Scientist: The target is a SEL1-like repeat protein from Butyricicoccus, possibly a single domain of it: MKHINPGEQFRIPMDAVEDDVEKSGNKRLKTIWEKIQQEQDVDAMEYMSLAYIYGNSGLPASLEKGIGFLHLAAQGGCTTAQHYMADCYAYGIGVPQNIGLACRYYRLSTQDSDDELRETARRQLERLQTY

The starting nanobody, numbered sequentially along its chain, is: EVKLVESGGGLVQPGGSLRLSCAASGSIRRFKRLGWYRQTPGKQRDLVADIIIIFILNYGDSVKGRFTISRDNTKNTVYLQMNSLKPEDTAVYYCYGETRSENEYWGQGTQVTVSS

In silico complex, binder last:
Amino acid sequence: MKHINPGEQFRIPMDAVEDDVEKSGNKRLKTIWEKIQQEQDVDAMEYMSLAYIYGNSGLPASLEKGIGFLHLAAQGGCTTAQHYMADCYAYGIGVPQNIGLACRYYRLSTQDSDDELRETARRQLERLQTY
Amino acid sequence: EVKLVESGGGLVQPGGSLRLSCAASGSIRRFKRLGWYRQTPGKQRDLVADIIIIFILNYGDSVKGRFTISRDNTKNTVYLQMNSLKPEDTAVYYCYGETRSENEYWGQGTQVTVSS
Repeated sequence: MKHINPGEQFRIPMDAVEDDVEKSGNKRLKTIWEKIQQEQDVDAMEYMSLAYIYGNSGLPASLEKGIGFLHLAAQGGCTTAQHYMADCYAYGIGVPQNIGLACRYYRLSTQDSDDELRETARRQLERLQTY
Repeated sequence: EVKLVESGGGLVQPGGSLRLSCAASGSIRRFKRLGWYRQTPGKQRDLVADIIIIFILNYGDSVKGRFTISRDNTKNTVYLQMNSLKPEDTAVYYCYGETRSENEYWGQGTQVTVSS
């Protein structure tokens, strides 16, 4: 986890997340949060990211916290999260557009077991590398 | 080869709530666009709500503030929470997905009827 850039774009305020989870009263969300803290479970991080993006499970909606967990999952090797981070950088969603980082994340995401995501990543790499 | 199946439609009183679900036969992670359209007889399908690249949520003007779209990748399901329902919301609601390779998939539709 020390590979996160301390440029502050991806800082997750852990105390605030703990409060959000506690206030939610949601049993599944508590289990997800425990897996993140105890096991660094990347699938749990992806779940948390989407829950924050949509405001699911009793969480207050937060694109910032959502992308923070997405980045954490991507750093941990979640190929789905790597693909979503590539989309963020490719289109400037929640982060400044960065084609180089988009390409790096798309390359990582080519390890995904889903053939549609792999093919899409390769197509995006071809498109973006012409710049 | 992806199949989308809607559920949760039915008859509800004005002011009531309904939650639609769309279960996919495969991973919904492959969709760049995932959402809901509705259609009344004799009209084109209108966008109700969609999610683009998991982050961008769009709503039709007539449903903003009343309807909420979300998804759960672990269940391969997209949801539409419909609150403060009005007779004008009566329609067949279709689940819609567009993959990143631009293949389009439609569910069979579920009827929502808002009536006294």

Colleague: Every structure and effect on binding here comes from computation, not experiment.

Scientist: What happens when the first candidate changes the binder's Ile53 to Leu, in CDR2?

Colleague: It is predicted to bind better and becomes the best design so far. Isoleucine lies against the target's Asp87, whereas leucine rests on Tyr91, and the binder's Phe55 gains contact with target Tyr84. An aromatic ring is probably a better partner for a hydrocarbon side chain than a carboxylate is.

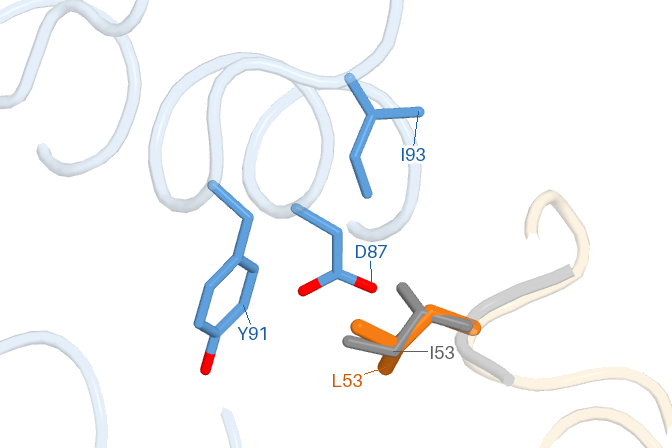
Ile53 to Leu near target Asp87, Tyr91 and Ile93, with the old side chain gray, the new one orange and target residues blue. Dashes in these pictures mark polar contacts in a single prediction; some don't hold up in repeat predictions, and the text doesn't count them.

Scientist: What about Ile56 to Lys in CDR2, together with Arg100 to Tyr in CDR3?

Colleague: Predicted binding is weaker, so both are dropped. Ile56 only grazes the target's Ile93, and lysine finds no stable partner. Tyrosine at 100 lies against target Leu117 and Thr120 but gives up arginine's salt bridge to Asp87 and hydrogen bond to His83. That loss may matter, though either mutation could be responsible.

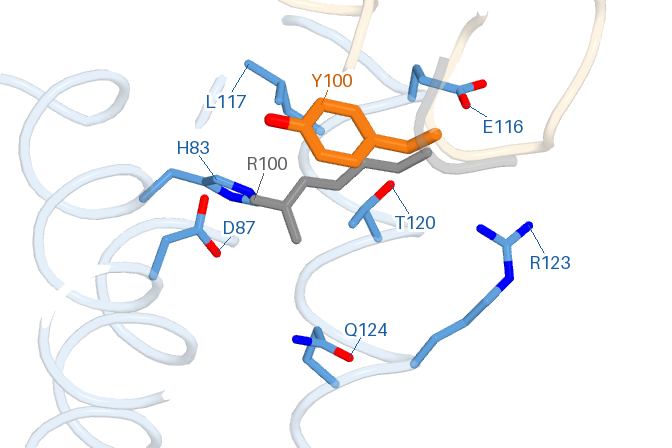
Arg100 to Tyr, with target His83, Asp87, Glu116, Leu117 and Thr120.

Scientist: And Ile54 to Val with Phe55 to Leu, both in CDR2?

Colleague: This candidate is predicted to bind more tightly, and both mutations carry forward. Valine lets go of the target's Leu50 but keeps the backbone hydrogen bond to Tyr54 and contact with Tyr84. Leu55 still meets target Ile53, Cys88 and Ile93, exchanging Leu70 and Tyr84 for Leu63 and Ile67. The binder's Leu53 and Ile56 also settle against Ile93. Smaller side chains may seat the loop better on this hydrophobic patch, but their effects can't be separated.

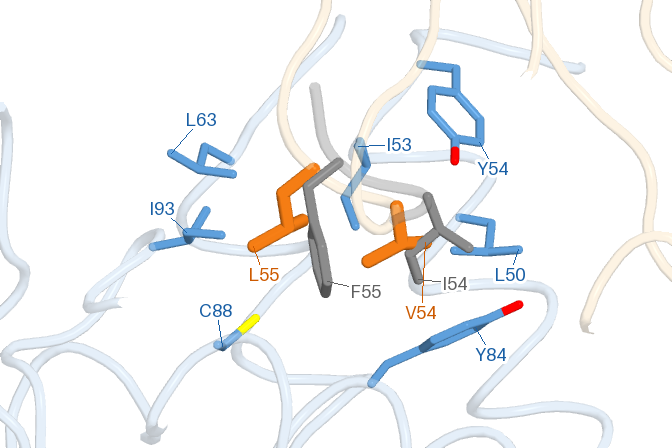
Ile54 to Val and Phe55 to Leu, with target Leu50, Ile53, Tyr54, Leu63, Tyr84, Cys88 and Ile93.

Scientist: How does Arg29 to His fare, in CDR1?

Colleague: It is predicted to bind far more weakly, so arginine stays. Arg29 hydrogen-bonds to the target's Thr80, lies along Thr80 and Leu117, and forms a salt bridge with Asp112. Histidine, shorter and mostly neutral, keeps only Leu117. The binder's Arg30 and Leu55 lose contacts too, suggesting that Arg29 helps position the wider interface.

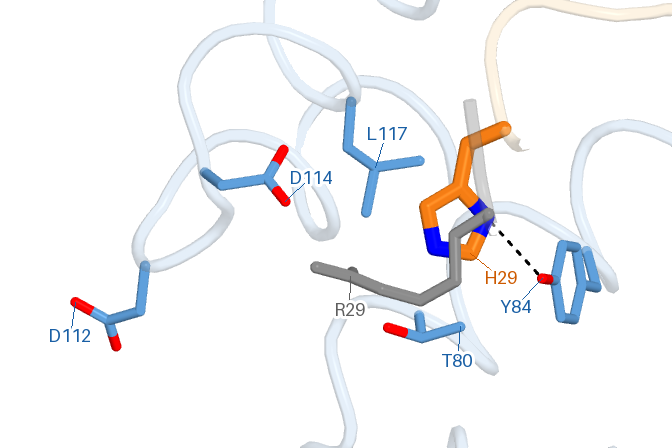
Arg29 to His, with target Thr80, Asp112, Asp114 and Leu117.

Scientist: What does Ser27 to Ile do in the same loop?

Colleague: Predicted binding is about the same, and serine is kept. It just brushes the target's Asp114, while isoleucine makes fuller contact. A nonpolar group presumably gains little from touching a charged one.

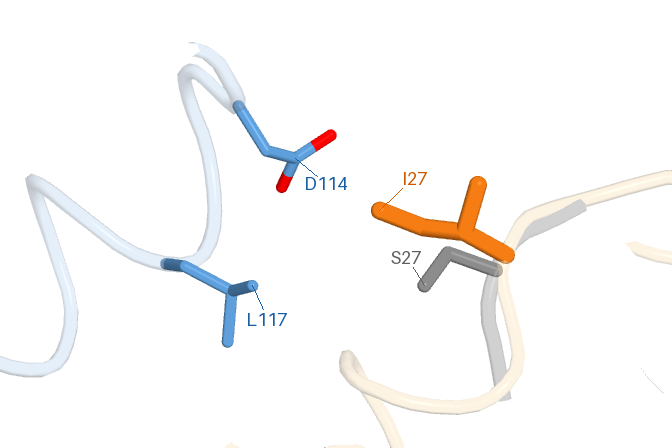
Ser27 to Ile, with target Asp114 and Leu117.

Scientist: Suppose we reverse a charge, with Arg100 to Asp?

Colleague: There is little change in predicted binding, and Arg100 remains. Aspartate loses the links to the target's His83, Asp87 and Leu117, but still touches Thr120 and forms a salt bridge with Arg123. With both charges within reach on the target, one ion pair seems able to replace another.

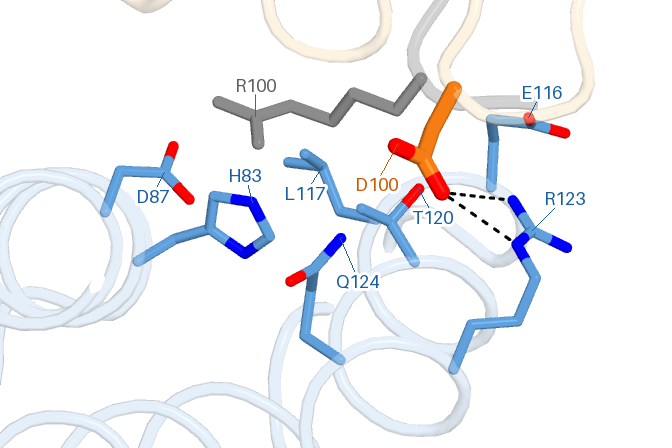
Arg100 to Asp, with target His83, Asp87, Thr120 and Arg123.

Scientist: What about combining Arg29 to Met, Leu55 to Phe, Leu57 to Glu in CDR2 and Ser101 to Lys in CDR3?

Colleague: That candidate is predicted to bind much worse and is discarded. It has no reliable placement on the target, so I can't describe new contacts. The mutations remove Arg29's polar interactions, enlarge residue 55, put a charge where Leu57 meets target Tyr54, and replace a serine that hydrogen-bonds to target Glu116. None can be singled out from this result.

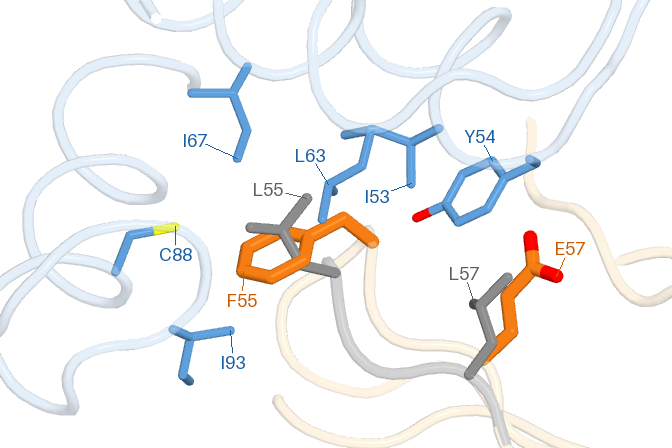
Leu55 to Phe and Leu57 to Glu, laid onto the earlier design's pose, with target Ile53, Tyr54, Leu63, Ile67, Cys88 and Ile93.

Scientist: And Arg30 to Tyr, in CDR1?

Colleague: Predicted binding is essentially unchanged, so it isn't adopted. Arg30 touches the target's Glu116 and forms a salt bridge with Asp114. Tyrosine instead hydrogen-bonds to Thr80 and lies against His83, Tyr84 and Leu117. The binder's Arg29 gains a backbone hydrogen bond to Tyr84 but loses its Thr80 hydrogen bond, Asp112 salt bridge and Leu117 contact. The ring appears to take over its neighbor's territory, with gains and losses canceling.

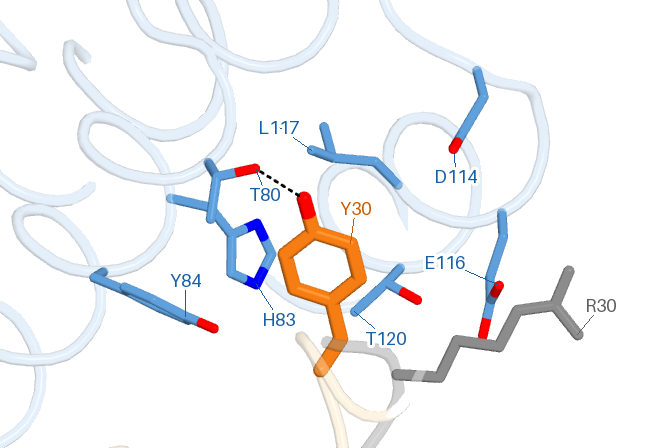
Arg30 to Tyr, with target Thr80, His83, Tyr84, Asp114, Glu116 and Leu117.

Scientist: How about Arg29 to Tyr?

Colleague: Predicted binding is far weaker, and the mutation is rejected. No dependable arrangement of the complex emerges. Tyrosine can hydrogen-bond, but it probably can't replace a flexible, positively charged chain that reaches the target's Asp112.

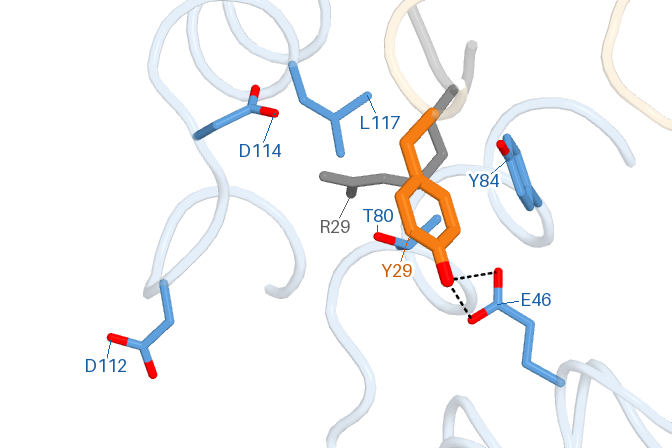
Arg29 to Tyr, with target Thr80, Tyr84, Asp112 and Leu117.

Scientist: What does Arg29 to Met do by itself?

Colleague: It too is predicted to bind far worse, and is set aside. Methionine lies against the target's Thr80, His83, Tyr84 and Leu117, but the Thr80 hydrogen bond and Asp112 salt bridge are gone. So is the salt bridge from the binder's framework Asp72 to target Arg28. Length and hydrophobic contact apparently don't make up for arginine's charged tip.

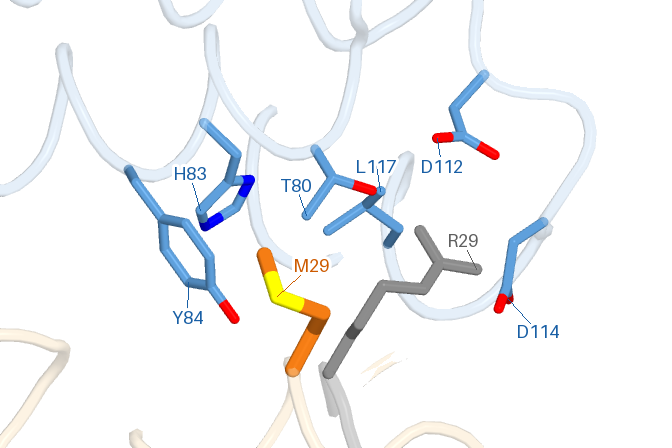
Arg29 to Met, with target Thr80, His83, Tyr84, Asp112 and Leu117.

Scientist: And Arg30 to Ala?

Colleague: Predicted binding is stronger, making this the best design so far. Alanine gives up the salt bridge to the target's Asp114 and sits against Glu116 and Leu117. The binder's Arg29 picks up that salt bridge and a backbone hydrogen bond to Tyr84, while keeping its other contacts. A small neighbor may leave Arg29 room to engage fully, which tyrosine did not.

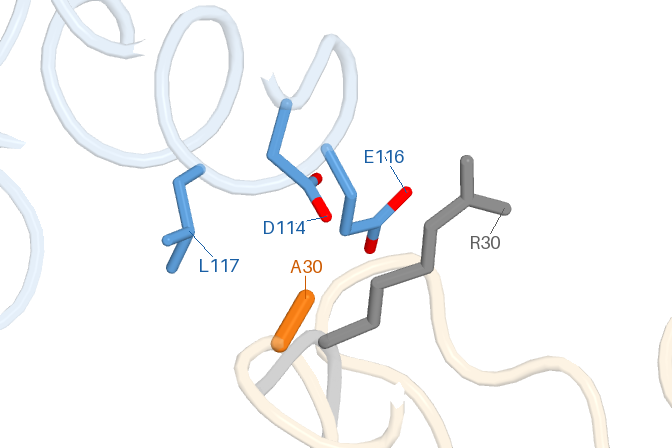
Arg30 to Ala, with target Asp114, Glu116 and Leu117.

Scientist: With Ala30 in place, what happens with Arg29 to Ser?

Colleague: The candidate is predicted to bind much more weakly and isn't kept. Its position on the target is uncertain. Serine is uncharged and probably too short to span the target's Thr80, Asp112 and Asp114 as arginine does.

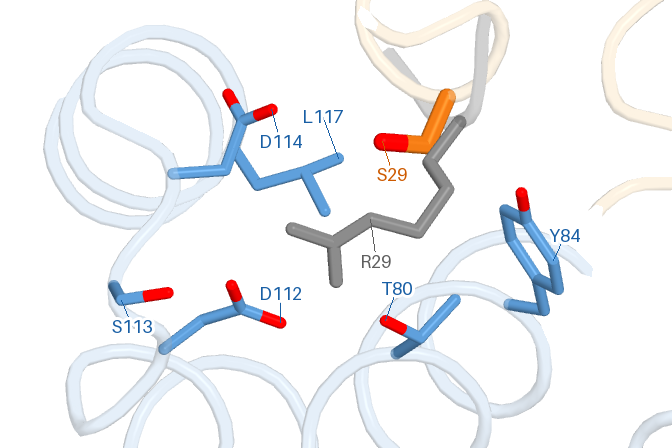
Arg29 to Ser, laid onto the earlier design's pose, with target Thr80, Tyr84, Asp112, Asp114 and Leu117.

Scientist: And Arg29 to Tyr on this Ala30 background?

Colleague: Again predicted binding is far weaker, so Arg29 stays. There is still no trustworthy placement. Shrinking the neighbor doesn't rescue tyrosine, which suggests the problem is the loss of arginine's chemistry more than crowding.

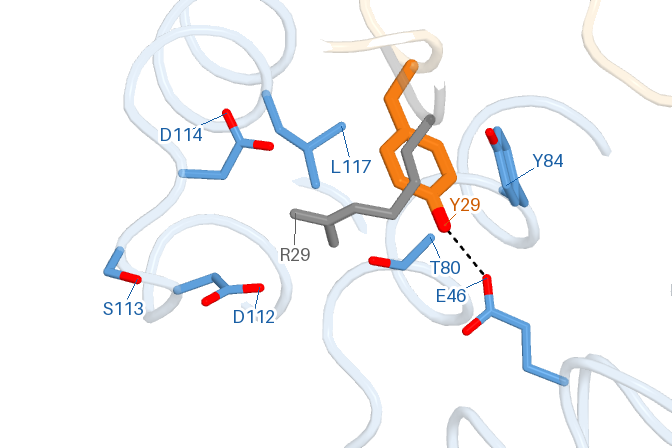
Arg29 to Tyr, with target Thr80, Tyr84, Asp112, Asp114 and Leu117.

Scientist: What about Arg100 to Ile?

Colleague: It is predicted to bind worse, and arginine is retained. Isoleucine keeps only the contact with the target's Thr120, losing the Asp87 salt bridge, the backbone hydrogen bond to Glu116 and the packing against Glu116 and Leu117. Since aspartate was tolerated, this position seems to favor a side chain that can pair with a target charge.

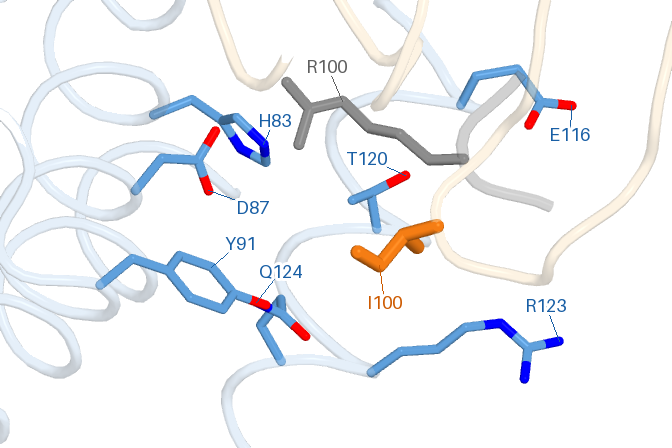
Arg100 to Ile, with target Asp87, Glu116, Thr120 and Arg123.

Scientist: How does a candidate fare with Arg33 to Thr in CDR1, plus Thr99 to Leu, Ser101 to Tyr and Glu102 to Asp in CDR3?

Colleague: It is predicted to bind more tightly, and all four are kept. Leu99 rests against the target's Glu116, which threonine hardly reached. Tyr101 trades serine's hydrogen bonds to Glu116 for contact with Thr120 and Arg123 and a hydrogen bond to Gln124. Residue 33 has no stable target contact before or after. Asp102 comes near the like-charged Glu116, where Glu102 had no steady partner. Broader coverage of this target helix may outweigh that repulsion, but no mutation is tested alone.

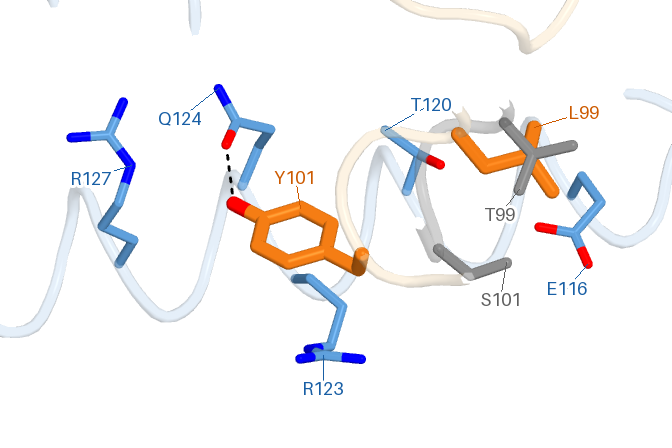
Thr99 to Leu and Ser101 to Tyr, with target Glu116, Thr120, Arg123 and Gln124.

Scientist: Which design is best overall?

Colleague: That one, which also carries Ala30, Leu53, Val54 and Leu55. It is predicted to bind far better than the starting nanobody, with a confidently modelled interface: EVKLVESGGGLVQPGGSLRLSCAASGSIRAFKTLGWYRQTPGKQRDLVADIILVLILNYGDSVKGRFTISRDNTKNTVYLQMNSLKPEDTAVYYCYGELRYDNEYWGQGTQVTVSS

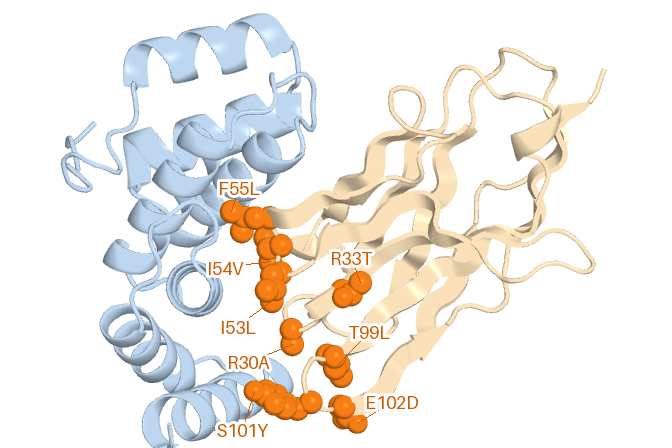
The final complex, with the target pale blue, the binder pale orange and side chains that differ from the start as orange spheres.

Scientist: So what does this target want from a binder?

Colleague: The predictions favor arginine at binder position 29, against the target's Thr80 and Leu117, with a small neighbor at 30. Its salt bridges to target Asp112 and Asp114 don't persist in the final model, so charge may not be the whole explanation.

In CDR2 they favor aliphatic side chains: Leu53 on the target's Tyr91 and Ile93, Val54 on Tyr84, Leu55 among Ile53, Leu63, Ile67, Cys88 and Ile93, and Ile51 and Leu57 on Tyr54. The framework's Arg71 to Thr74, never varied, add polar contacts with target Arg28, Glu46 and Tyr84. In CDR3 they favor a charged residue at 100 and, as part of a group of mutations, Leu99 and Tyr101 along the target helix from Glu116 to Gln124.

They argue against replacing Arg29 or making position 100 hydrophobic, and show no gain from a bulky residue at 27 or an aromatic ring at 30.